# Side-chain replacements in a minibinder for an archaeal ACT domain-containing protein

The target is an ACT domain-containing protein from Archaea.

Target sequence: MKTVTIVTEDRVGLLADVSGILGDNRINISSISAEAHGKTSVLNIVTDNPAKAKAVLKKAGYDVSDFEMVVVRLKNKAGELARFTRELAENGVDIRNAYQFPADRGEAVFGFETSNVPKAKKVVASFS

Starting binder sequence: MKKIEITKEELDELIKKAEEQGNPKAKTILRGFKLIIENNIEVTEEEAKAFQKEIDELRKILS

Computed backbone of the complex, before any changes:
């Protein structure tokens, strides 16, 4: 089982549409989670066939990553982001790639690719 | 001026140097600065001064 991630504009019916595409292609989904961050939705999909899932979702027009993206919602201030990334560094969490997504007023949403997803999620959960 | 003085090119160079020198803390911190700069995140005058000092320290460490 591996995770593929979709980042796309949030809209009504998004989860149903993505699940439908996977179901139509007979791809088993172990789990699917969706996080809405302002105008952006991040869907993490755990599947037994990540290569096929990525291919069919790309064909449907979605941007698909083949890693689990760790998402954090911060105040849109440089001090908050710097404090967060310093917490990652202190906990030995690498950042392989990072992305900013559209977010509501006064907030910023960042996605991270890291080799230590469980530790990164703990840092996110304890960050305030 | 609420401005951090470093180019994207130099940031990428410092990240590469941190990786080559086996300094993962510096690499992660620099990627945080890269996000701030690339996305034009609001920086106060006090923050800009503090970040500039930290960047200058990293330049020395990684040179």
């Amino acid at each position: 089982m591996k995770t593929v991630t979709i980042v796309t504009e949030d809209r009504v019916g998004l989860l149903a549409d993505v699940s439908g595409i996977l179901g139509d292609n007979r791809i088993n989904i172990s789990s699917i989670s969706a996080e809405a961050h302002g105008k952006t939705s991040v869907l993490n999909i755990v599947t037994d066939n990540p290569a096929k899932a990525k291919a069919v979702l790309k064909k449907a027009g979605y941007d698909v990553s083949d890693f689990e993206m760790v998402v954090v919602r911060l105040k849109n201030k440089a001090g908050e982001l710097a404090r967060f990334t310093r917490e990652l560094a202190e906990n030995g969490v690498d950042i392989r790639n990072a992305y900013q997504f559209p977010a509501d007023r006064g907030e910023a949403v960042f996605g991270f690719e890291t080799s230590n997803v469980p530790k990164a999620k703990k840092v996110v959960a304890s960050f305030s | 001026m609420k401005k951090i003085e470093i180019t994207k090119e130099e940031l990428d160079e410092l990240i590469k140097k941190a990786e080559e020198q086996g300094n993962p803390k510096a690499k992660t911190i620099l990627r945080g600065f890269k996000l701030i700069i690339e996305n034009n995140i609001e920086v106060t005058e006090e923050e800009a001064k503090a970040f500039q000092k930290e960047i200058d320290e990293l330049r020395k460490i990684l040179s």

All structures and binding outcomes here are computed predictions, with nothing measured at the bench.

## Candidate 1: I36M

Note: I36M is expected to weaken the complex relative to the baseline, the best binder so far, which here is the starting sequence. I36, in the binder's second helix, rests against target A78 and L81. With methionine, the complex cannot be modelled reliably. A branched side chain may fill this hydrophobic spot better than a longer, flexible one. I36 stays.

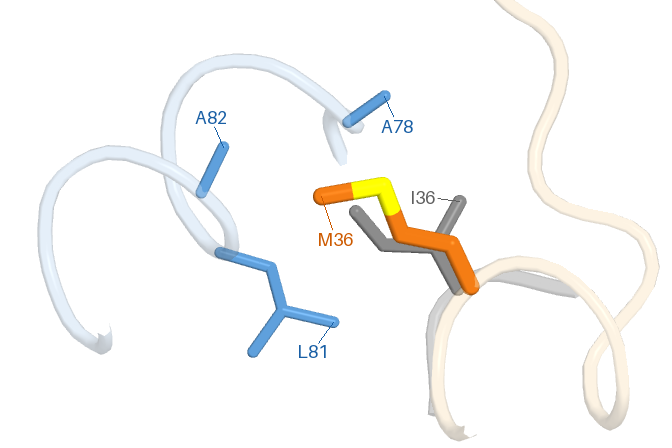
I36M is shown near target A78, L81 and A82, with the old side chain gray, the new one orange and target residues blue. Throughout, dashed lines are the polar contacts of just the one model drawn; the text goes by what most predictions agree on, which may be fewer bonds.

## Candidate 2: R31F

Predicted affinity following R31F, with the baseline as reference, increases greatly. R31, in binder helix 2, touches target I95 and hydrogen-bonds to the backbone of I95 and R96. Phenylalanine gives up those bonds and lies along target I95, R96 and N97. Binder K27 also gains a salt bridge to target D94, and binder L35 reaches target Y99. A flat, nonpolar ring seems to suit this strand edge better than a flexible, charged chain. R31F enters the baseline.

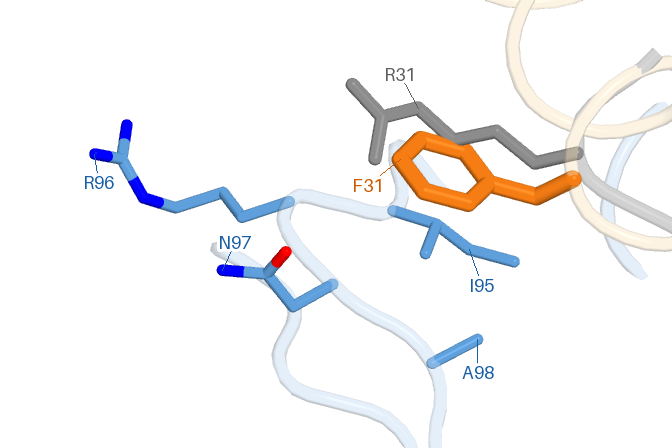
R31F is shown beside target I95, R96, N97 and A98.

## Candidate 3: T28A

In comparison to the baseline, the binder carrying T28A shows a predicted gain in affinity. T28, in helix 2, contacts target L88, A89 and I95 and hydrogen-bonds to the V93 backbone. Alanine instead sits against target T85 and forms a backbone hydrogen bond to it. Binder I29 picks up target R86, while binder I36 and V43 lose contact with target L81 and A78, respectively. The smaller side chain plausibly lets the helix settle more comfortably. T28A is carried forward.

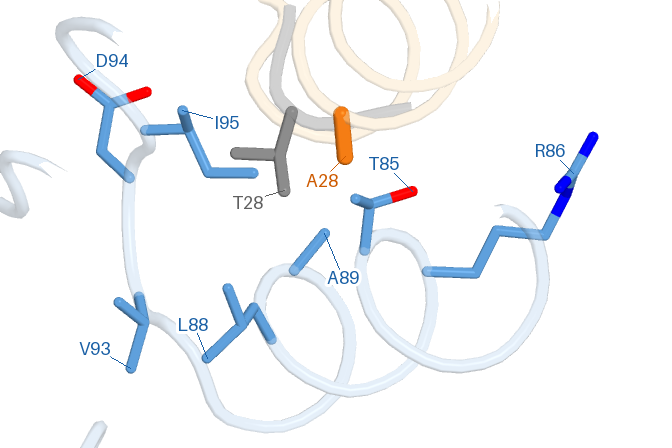
T28A is shown with target T85, L88, A89, V93 and I95.

## Candidate 4: I36E

Summary line: I36E and predicted binding. Direction: sharply downward. Baseline I36 leans on target A78, and with glutamate no dependable bound arrangement emerges. Burying a charge against this nonpolar surface is probably costly. Since methionine also falls short, shape appears to matter along with hydrophobicity. The baseline keeps I36.

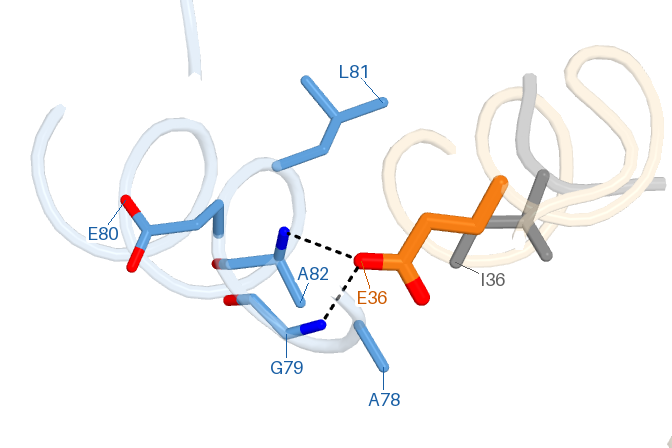
I36E is shown near target residues A78 through A82.

## Candidate 5: K25F

Honestly, the K25F mutant looks like a wash in the predictions. K25, early in helix 2, only grazes target A89, whereas phenylalanine lies against both A89 and E90. Binder A28 shifts from target T85 to A89 and I95, and binder I36 regains target L81. These exchanges may offset one another, or a ring at the interface rim may simply add little. K25 stays.

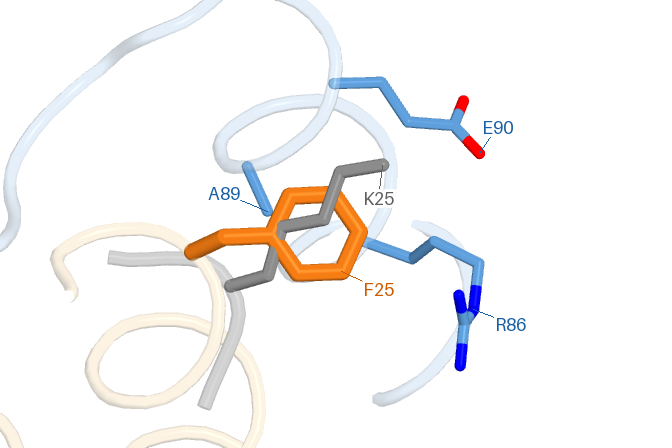
K25F is shown beside target R86, A89 and E90.

## Candidate 6: F31V + F51S + E54Q

Provided F31V + F51S + E54Q is present, the binder's hold is predicted to loosen greatly. In the baseline, F31 spans target I95 through A98. In binder helix 3, F51 covers target A78 and A82, and E54 forms a salt bridge with target R86. The candidate removes both rings and the charge, and its placement on the target is uncertain. Any of these losses could contribute, and none is carried forward.

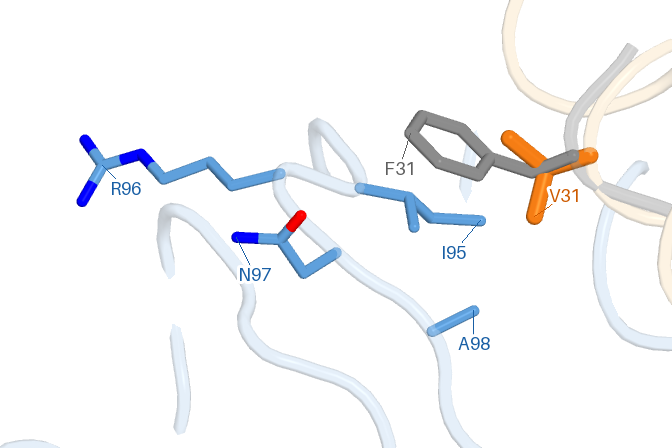
F31V is shown with target I95, R96, N97 and A98.

## Candidate 7: E5K + V43F + L58F

Note: E5K + V43F + L58F is expected to strengthen the complex. V43, in the loop before binder helix 3, hardly reaches target A78, while phenylalanine makes firm contact with it. Binder positions 5, in a loop, and 58, in helix 3, have no persistent target contact before or after. Binder K25 and A28 now meet target A89, A28 trades target T85 for I95, and binder I29 leaves target R86. Better coverage of A78 is a plausible explanation, but V43F is not tested alone. All three replacements join the baseline.

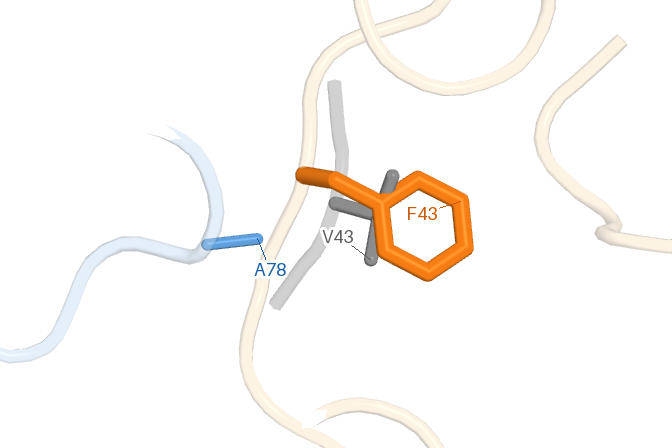
V43F is shown next to target A78.

## Candidate 8: A50E

Predicted affinity following A50E decreases from the baseline. Neither alanine nor glutamate at this helix 3 position keeps contact with the target. Binder I29 moves from target A89 to R86, hinting at an indirect shift, but the contacts do not clearly explain the loss. A50 stays.

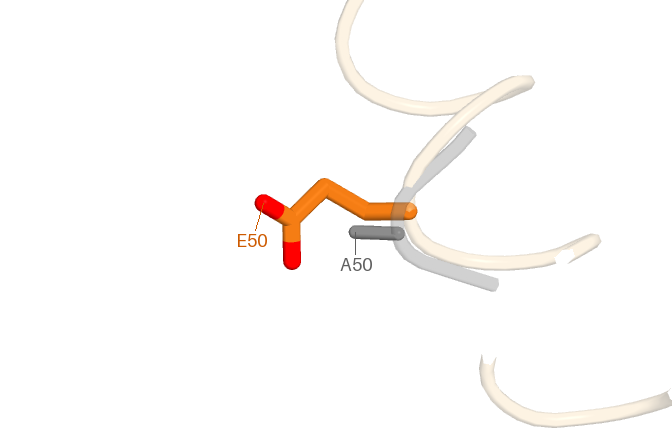
A50E is shown with no target residue close enough to be drawn.

## Candidate 9: I41M

In comparison to the baseline, the binder carrying I41M shows essentially no change in predicted affinity. I41, in the binder's loop after helix 2, nestles against target N76, K77, A78 and F110. Methionine keeps these partners and adds target L81, while binder L35 loses target Y99. This site seems to accept either hydrophobic shape. The baseline retains I41.

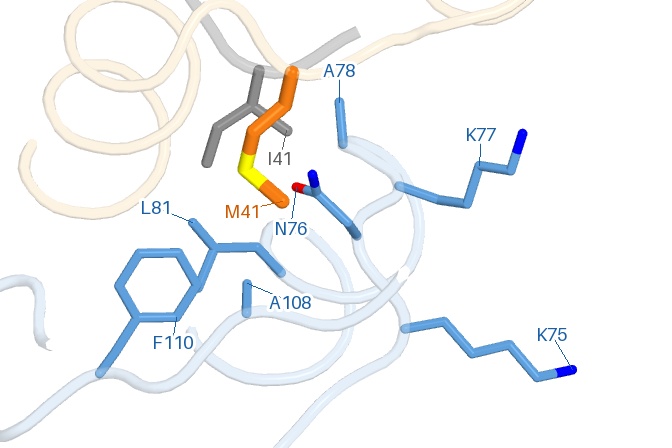
I41M is shown among target N76, K77, A78, L81 and F110.

## Candidate 10: P24I + K34R + I41M

Summary line: P24I + K34R + I41M and predicted binding. Direction: essentially none. P24, at the start of binder helix 2, touches target D94, and isoleucine adds target G92. Further along the helix, K34 has no lasting partner, but arginine hydrogen-bonds to target N97. Binder M41 again extends to target L81. The added contacts bring no net benefit, and the baseline stands.

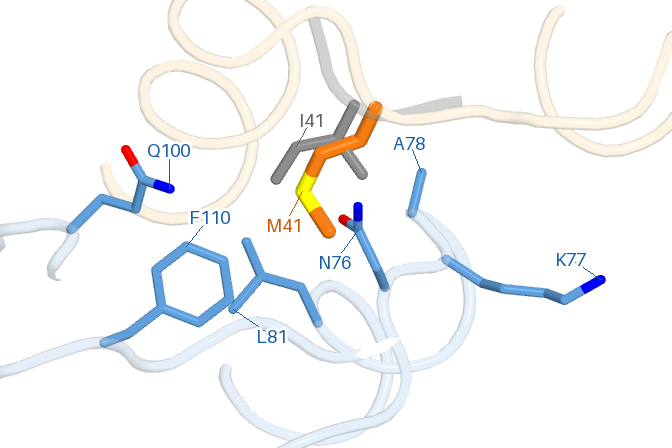
I41M is shown with target N76, K77, A78, L81, Q100 and F110.

## Candidate 11: Q21K + I41M + E47D

Honestly, the Q21K + I41M + E47D mutant looks like a big step backward in the predictions. Position 21, in binder helix 1, stays clear of the target, and M41 adds target L81 as before. E47, in helix 3, brushes target A78 and G79, while the shorter aspartate brushes only G79. Binder I29 loses target A89, and binder L35 loses target Y99. Because I41M is neutral alone, suspicion falls on the other replacements or on the combination. All are dropped.

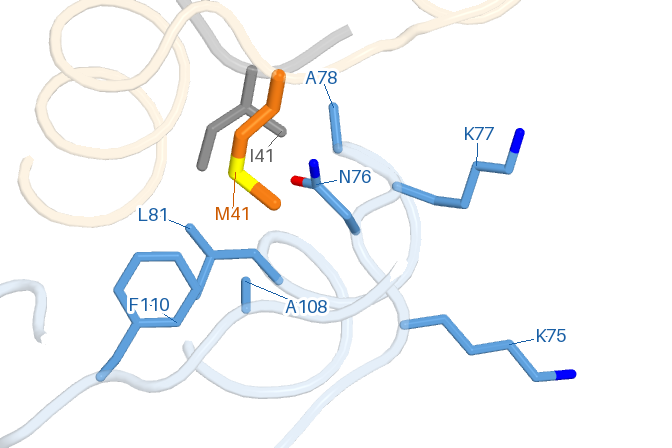
I41M is shown near target N76, K77, A78, L81 and F110.

## Candidate 12: P24I

Provided P24I is present on its own, the binder's hold is expected to loosen. Both side chains touch target D94. However, binder A28 and I29 slip off target A89, with A28 returning to target T85 and I29 to R86. Proline may help set the start of helix 2. The neutral result of candidate 10 suggests that the accompanying replacements there offset this cost. P24 stays.

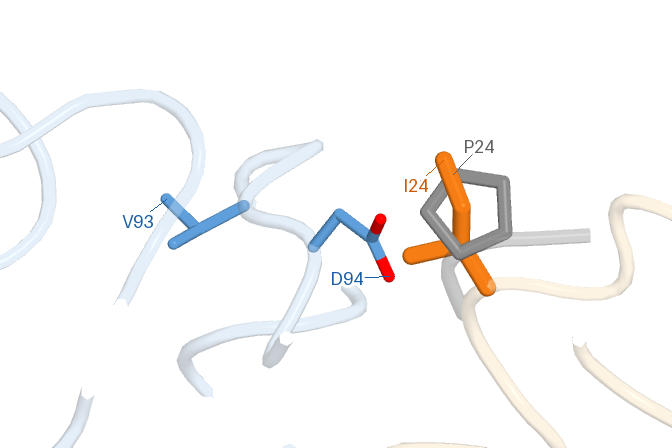
P24I is shown beside target V93 and D94.

## Candidate 13: F51N

Note: F51N is expected to weaken the complex severely. Asparagine exchanges the ring's contact with target A78 and A82 for a hydrogen bond to target R86. Binder I29 gains target R86 and binder F43 gains target G79, but binder I41 loses target F110, and the backbone hydrogen bond between binder E42 and target A78 disappears. Small alanines leave room for a broad nonpolar partner, which a short polar side chain probably cannot replace. F51 is retained.

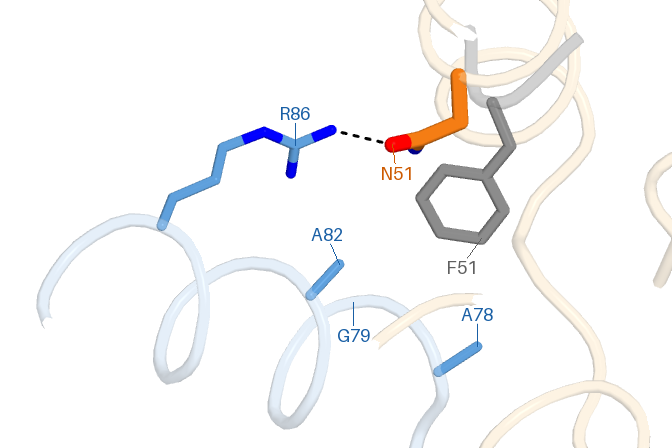
F51N is shown with target A78, G79, A82 and R86.

## Candidate 14: P24G + F31W + E54F

Predicted affinity following P24G + F31W + E54F falls far below the baseline. The replaced residues contact target D94, the I95 to A98 stretch and R86, respectively, and the candidate yields no trustworthy complex. Glycine may loosen the helix, tryptophan may crowd the strand, and phenylalanine cannot form the salt bridge. These effects cannot be separated, and the baseline is unchanged.

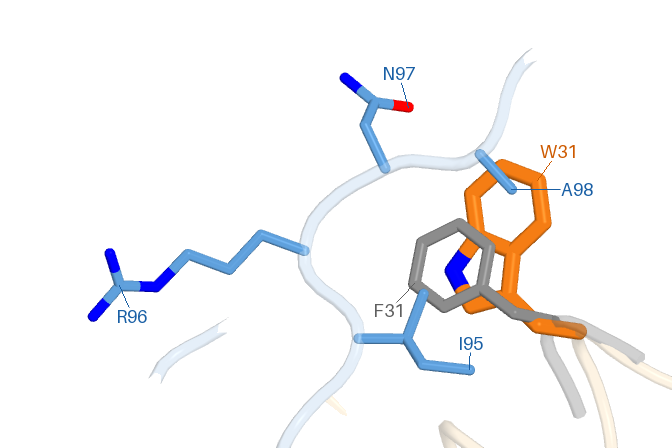
F31W is shown against target I95, R96, N97 and A98.

## Candidate 15: K27L + N39D + E47R

In comparison to the baseline, the binder carrying K27L + N39D + E47R shows a large predicted loss of affinity. In helix 2, K27 pairs with target D94 and hydrogen-bonds to the I95 backbone, while N39 touches and hydrogen-bonds to target Q100. Binder E47 skims target A78 and G79. Leucine cannot make the lysine's bonds, aspartate lacks asparagine's donor group, and arginine reverses a charge. With no reliable model of the complex, the cause remains open. None is kept.

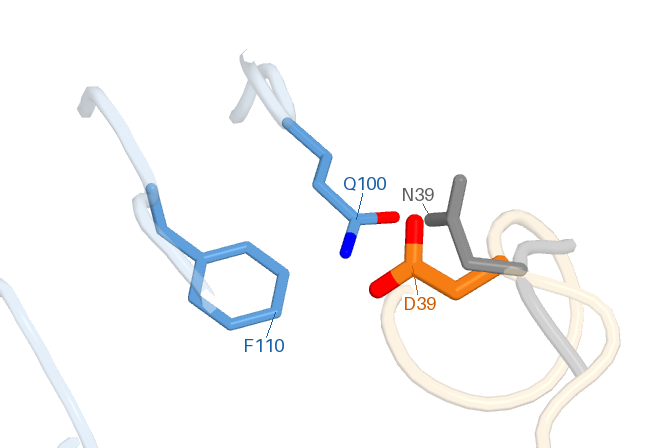
N39D is shown near target Q100 and F110.

## Candidate 16: A28V + I29V + L35F

Summary line: A28V + I29V + L35F and predicted binding. Direction: steeply downward. All three sit in binder helix 2. V28 adds target T85 and D94 to the alanine's contacts with A89 and I95, while V29 only skims target R86 and A89, loosening the isoleucine's contact with A89. L35 sits among target L81, A98, Y99, F110 and F112, and phenylalanine trades F112 for Q100.

Binder I36 gains target A82 and binder E47 bonds to the target G79 backbone, but binder P24 and K27 lose their contact and salt bridge with target D94. Extra bulk at 28 or 35 may displace the helix, though no replacement is isolated. The baseline stands.

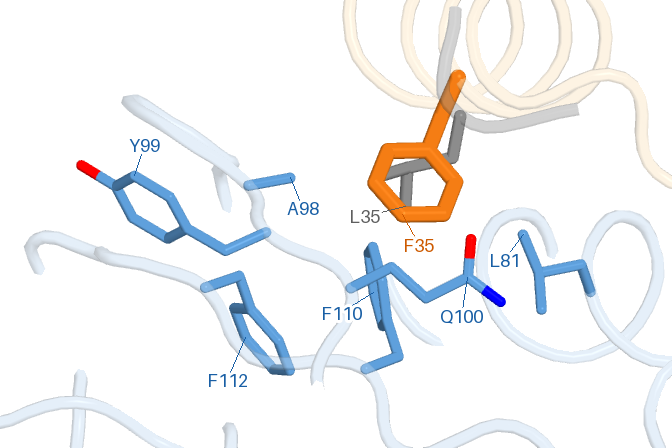
L35F is shown among target L81, A98, Y99, Q100, F110 and F112.

## Candidate 17: E47D

Honestly, the E47D mutant looks like a major step backward in the predictions. As in candidate 11, shortening the side chain gives up a faint contact with target A78 and leaves one with G79, while binder I29 loses target A89. E47D could therefore account for that earlier loss by itself. Aspartate's shorter reach or lower helix propensity may matter, but such modest contact changes do not explain the size of the drop. E47 stays.

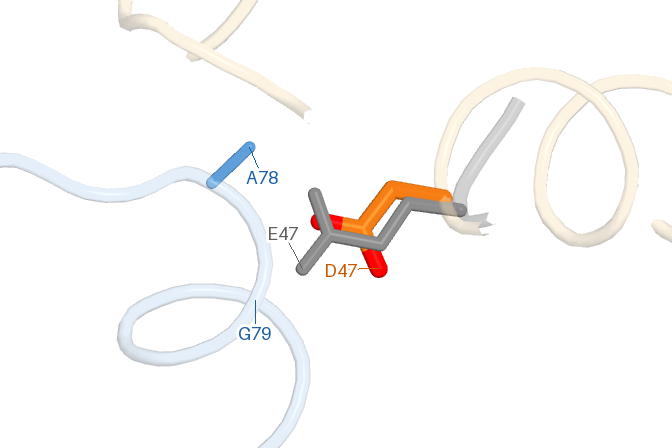
E47D is shown beside target A78 and G79.

## Candidate 18: A28G + E47N + F51W

Provided A28G + E47N + F51W is present, the binder's hold is predicted to loosen markedly. In the baseline, A28 meets target A89 and I95, E47 lies near target A78 and G79, and F51 covers target A78 and A82. The candidate has no well-defined bound position. Glycine removes a methyl group, asparagine shortens and neutralizes position 47, and tryptophan may be too large, but their shares are unknown. All are dropped.

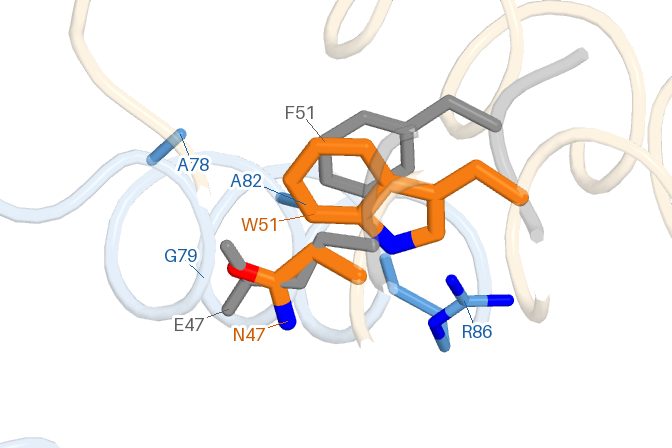
F51W and E47N are shown with target A78, G79, A82 and R86.

## Candidate 19: F31R

Note: F31R is expected to weaken the complex greatly. Restoring the original arginine removes the ring lying along target I95 through A98, and the complex can no longer be placed with confidence. This mirrors candidate 2 and supports a preference for nonpolar coverage of the strand edge. F31 stays.

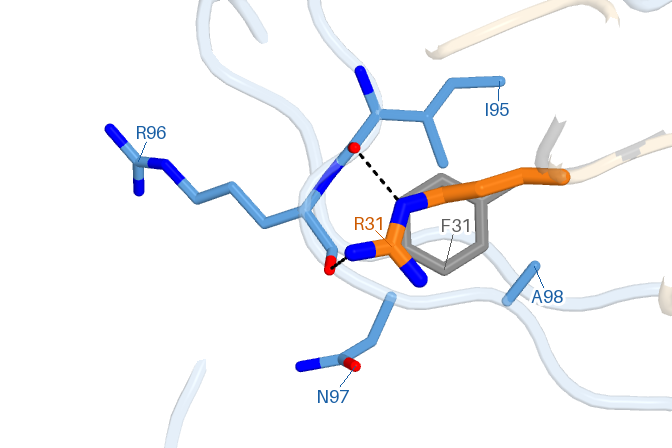
F31R is shown near target I95, R96, N97 and A98.

## Final design

The best design overall is candidate 7, which carries E5K + T28A + R31F + V43F + L58F. It is predicted to bind far better than the starting binder, with a confidently modelled interface.

Final binder sequence: MKKIKITKEELDELIKKAEEQGNPKAKAILFGFKLIIENNIEFTEEEAKAFQKEIDEFRKILS

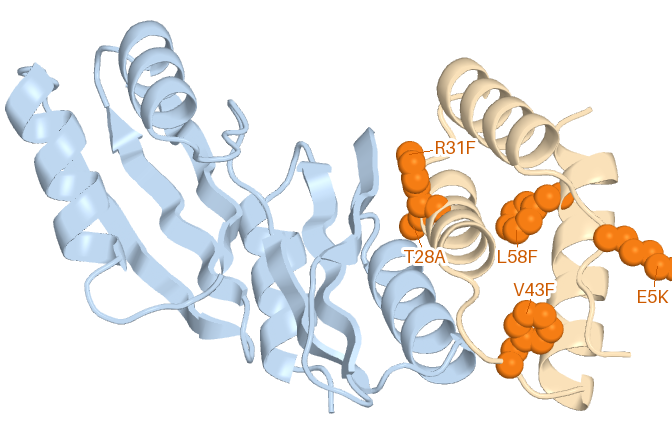
The whole final complex is shown with the target pale blue, the binder pale orange and the side chains that differ from the start as orange spheres.

## What this target wants from a binder

The predictions favor a helix that presents well-fitted nonpolar side chains to the target's helix and neighboring strands. The clearest preference is phenylalanine at binder position 31, along target I95 to A98. Alanine is favored over threonine at 28, facing target A89 and I95. Binder I29 meets target A89, and binder L35 fills the hydrophobic patch around target L81, F110 and F112, although neither is varied alone.

Around target A78, the predictions favor isoleucine at binder position 36, phenylalanine at 51, and either isoleucine or methionine at 41. Phenylalanine at 43 belongs to a favorable combination. The best model also has polar links from binder K27 to target D94, binder N39 to target Q100, and binder E54 to target R86, each altered only in unfavorable combinations.

The predictions argue against arginine at binder position 31, methionine or glutamate at 36, and asparagine at 51. They also favor keeping binder P24, E47 and A50, despite their limited or absent target contact. Extra contacts alone, as with K25F or I41M, do not raise predicted affinity.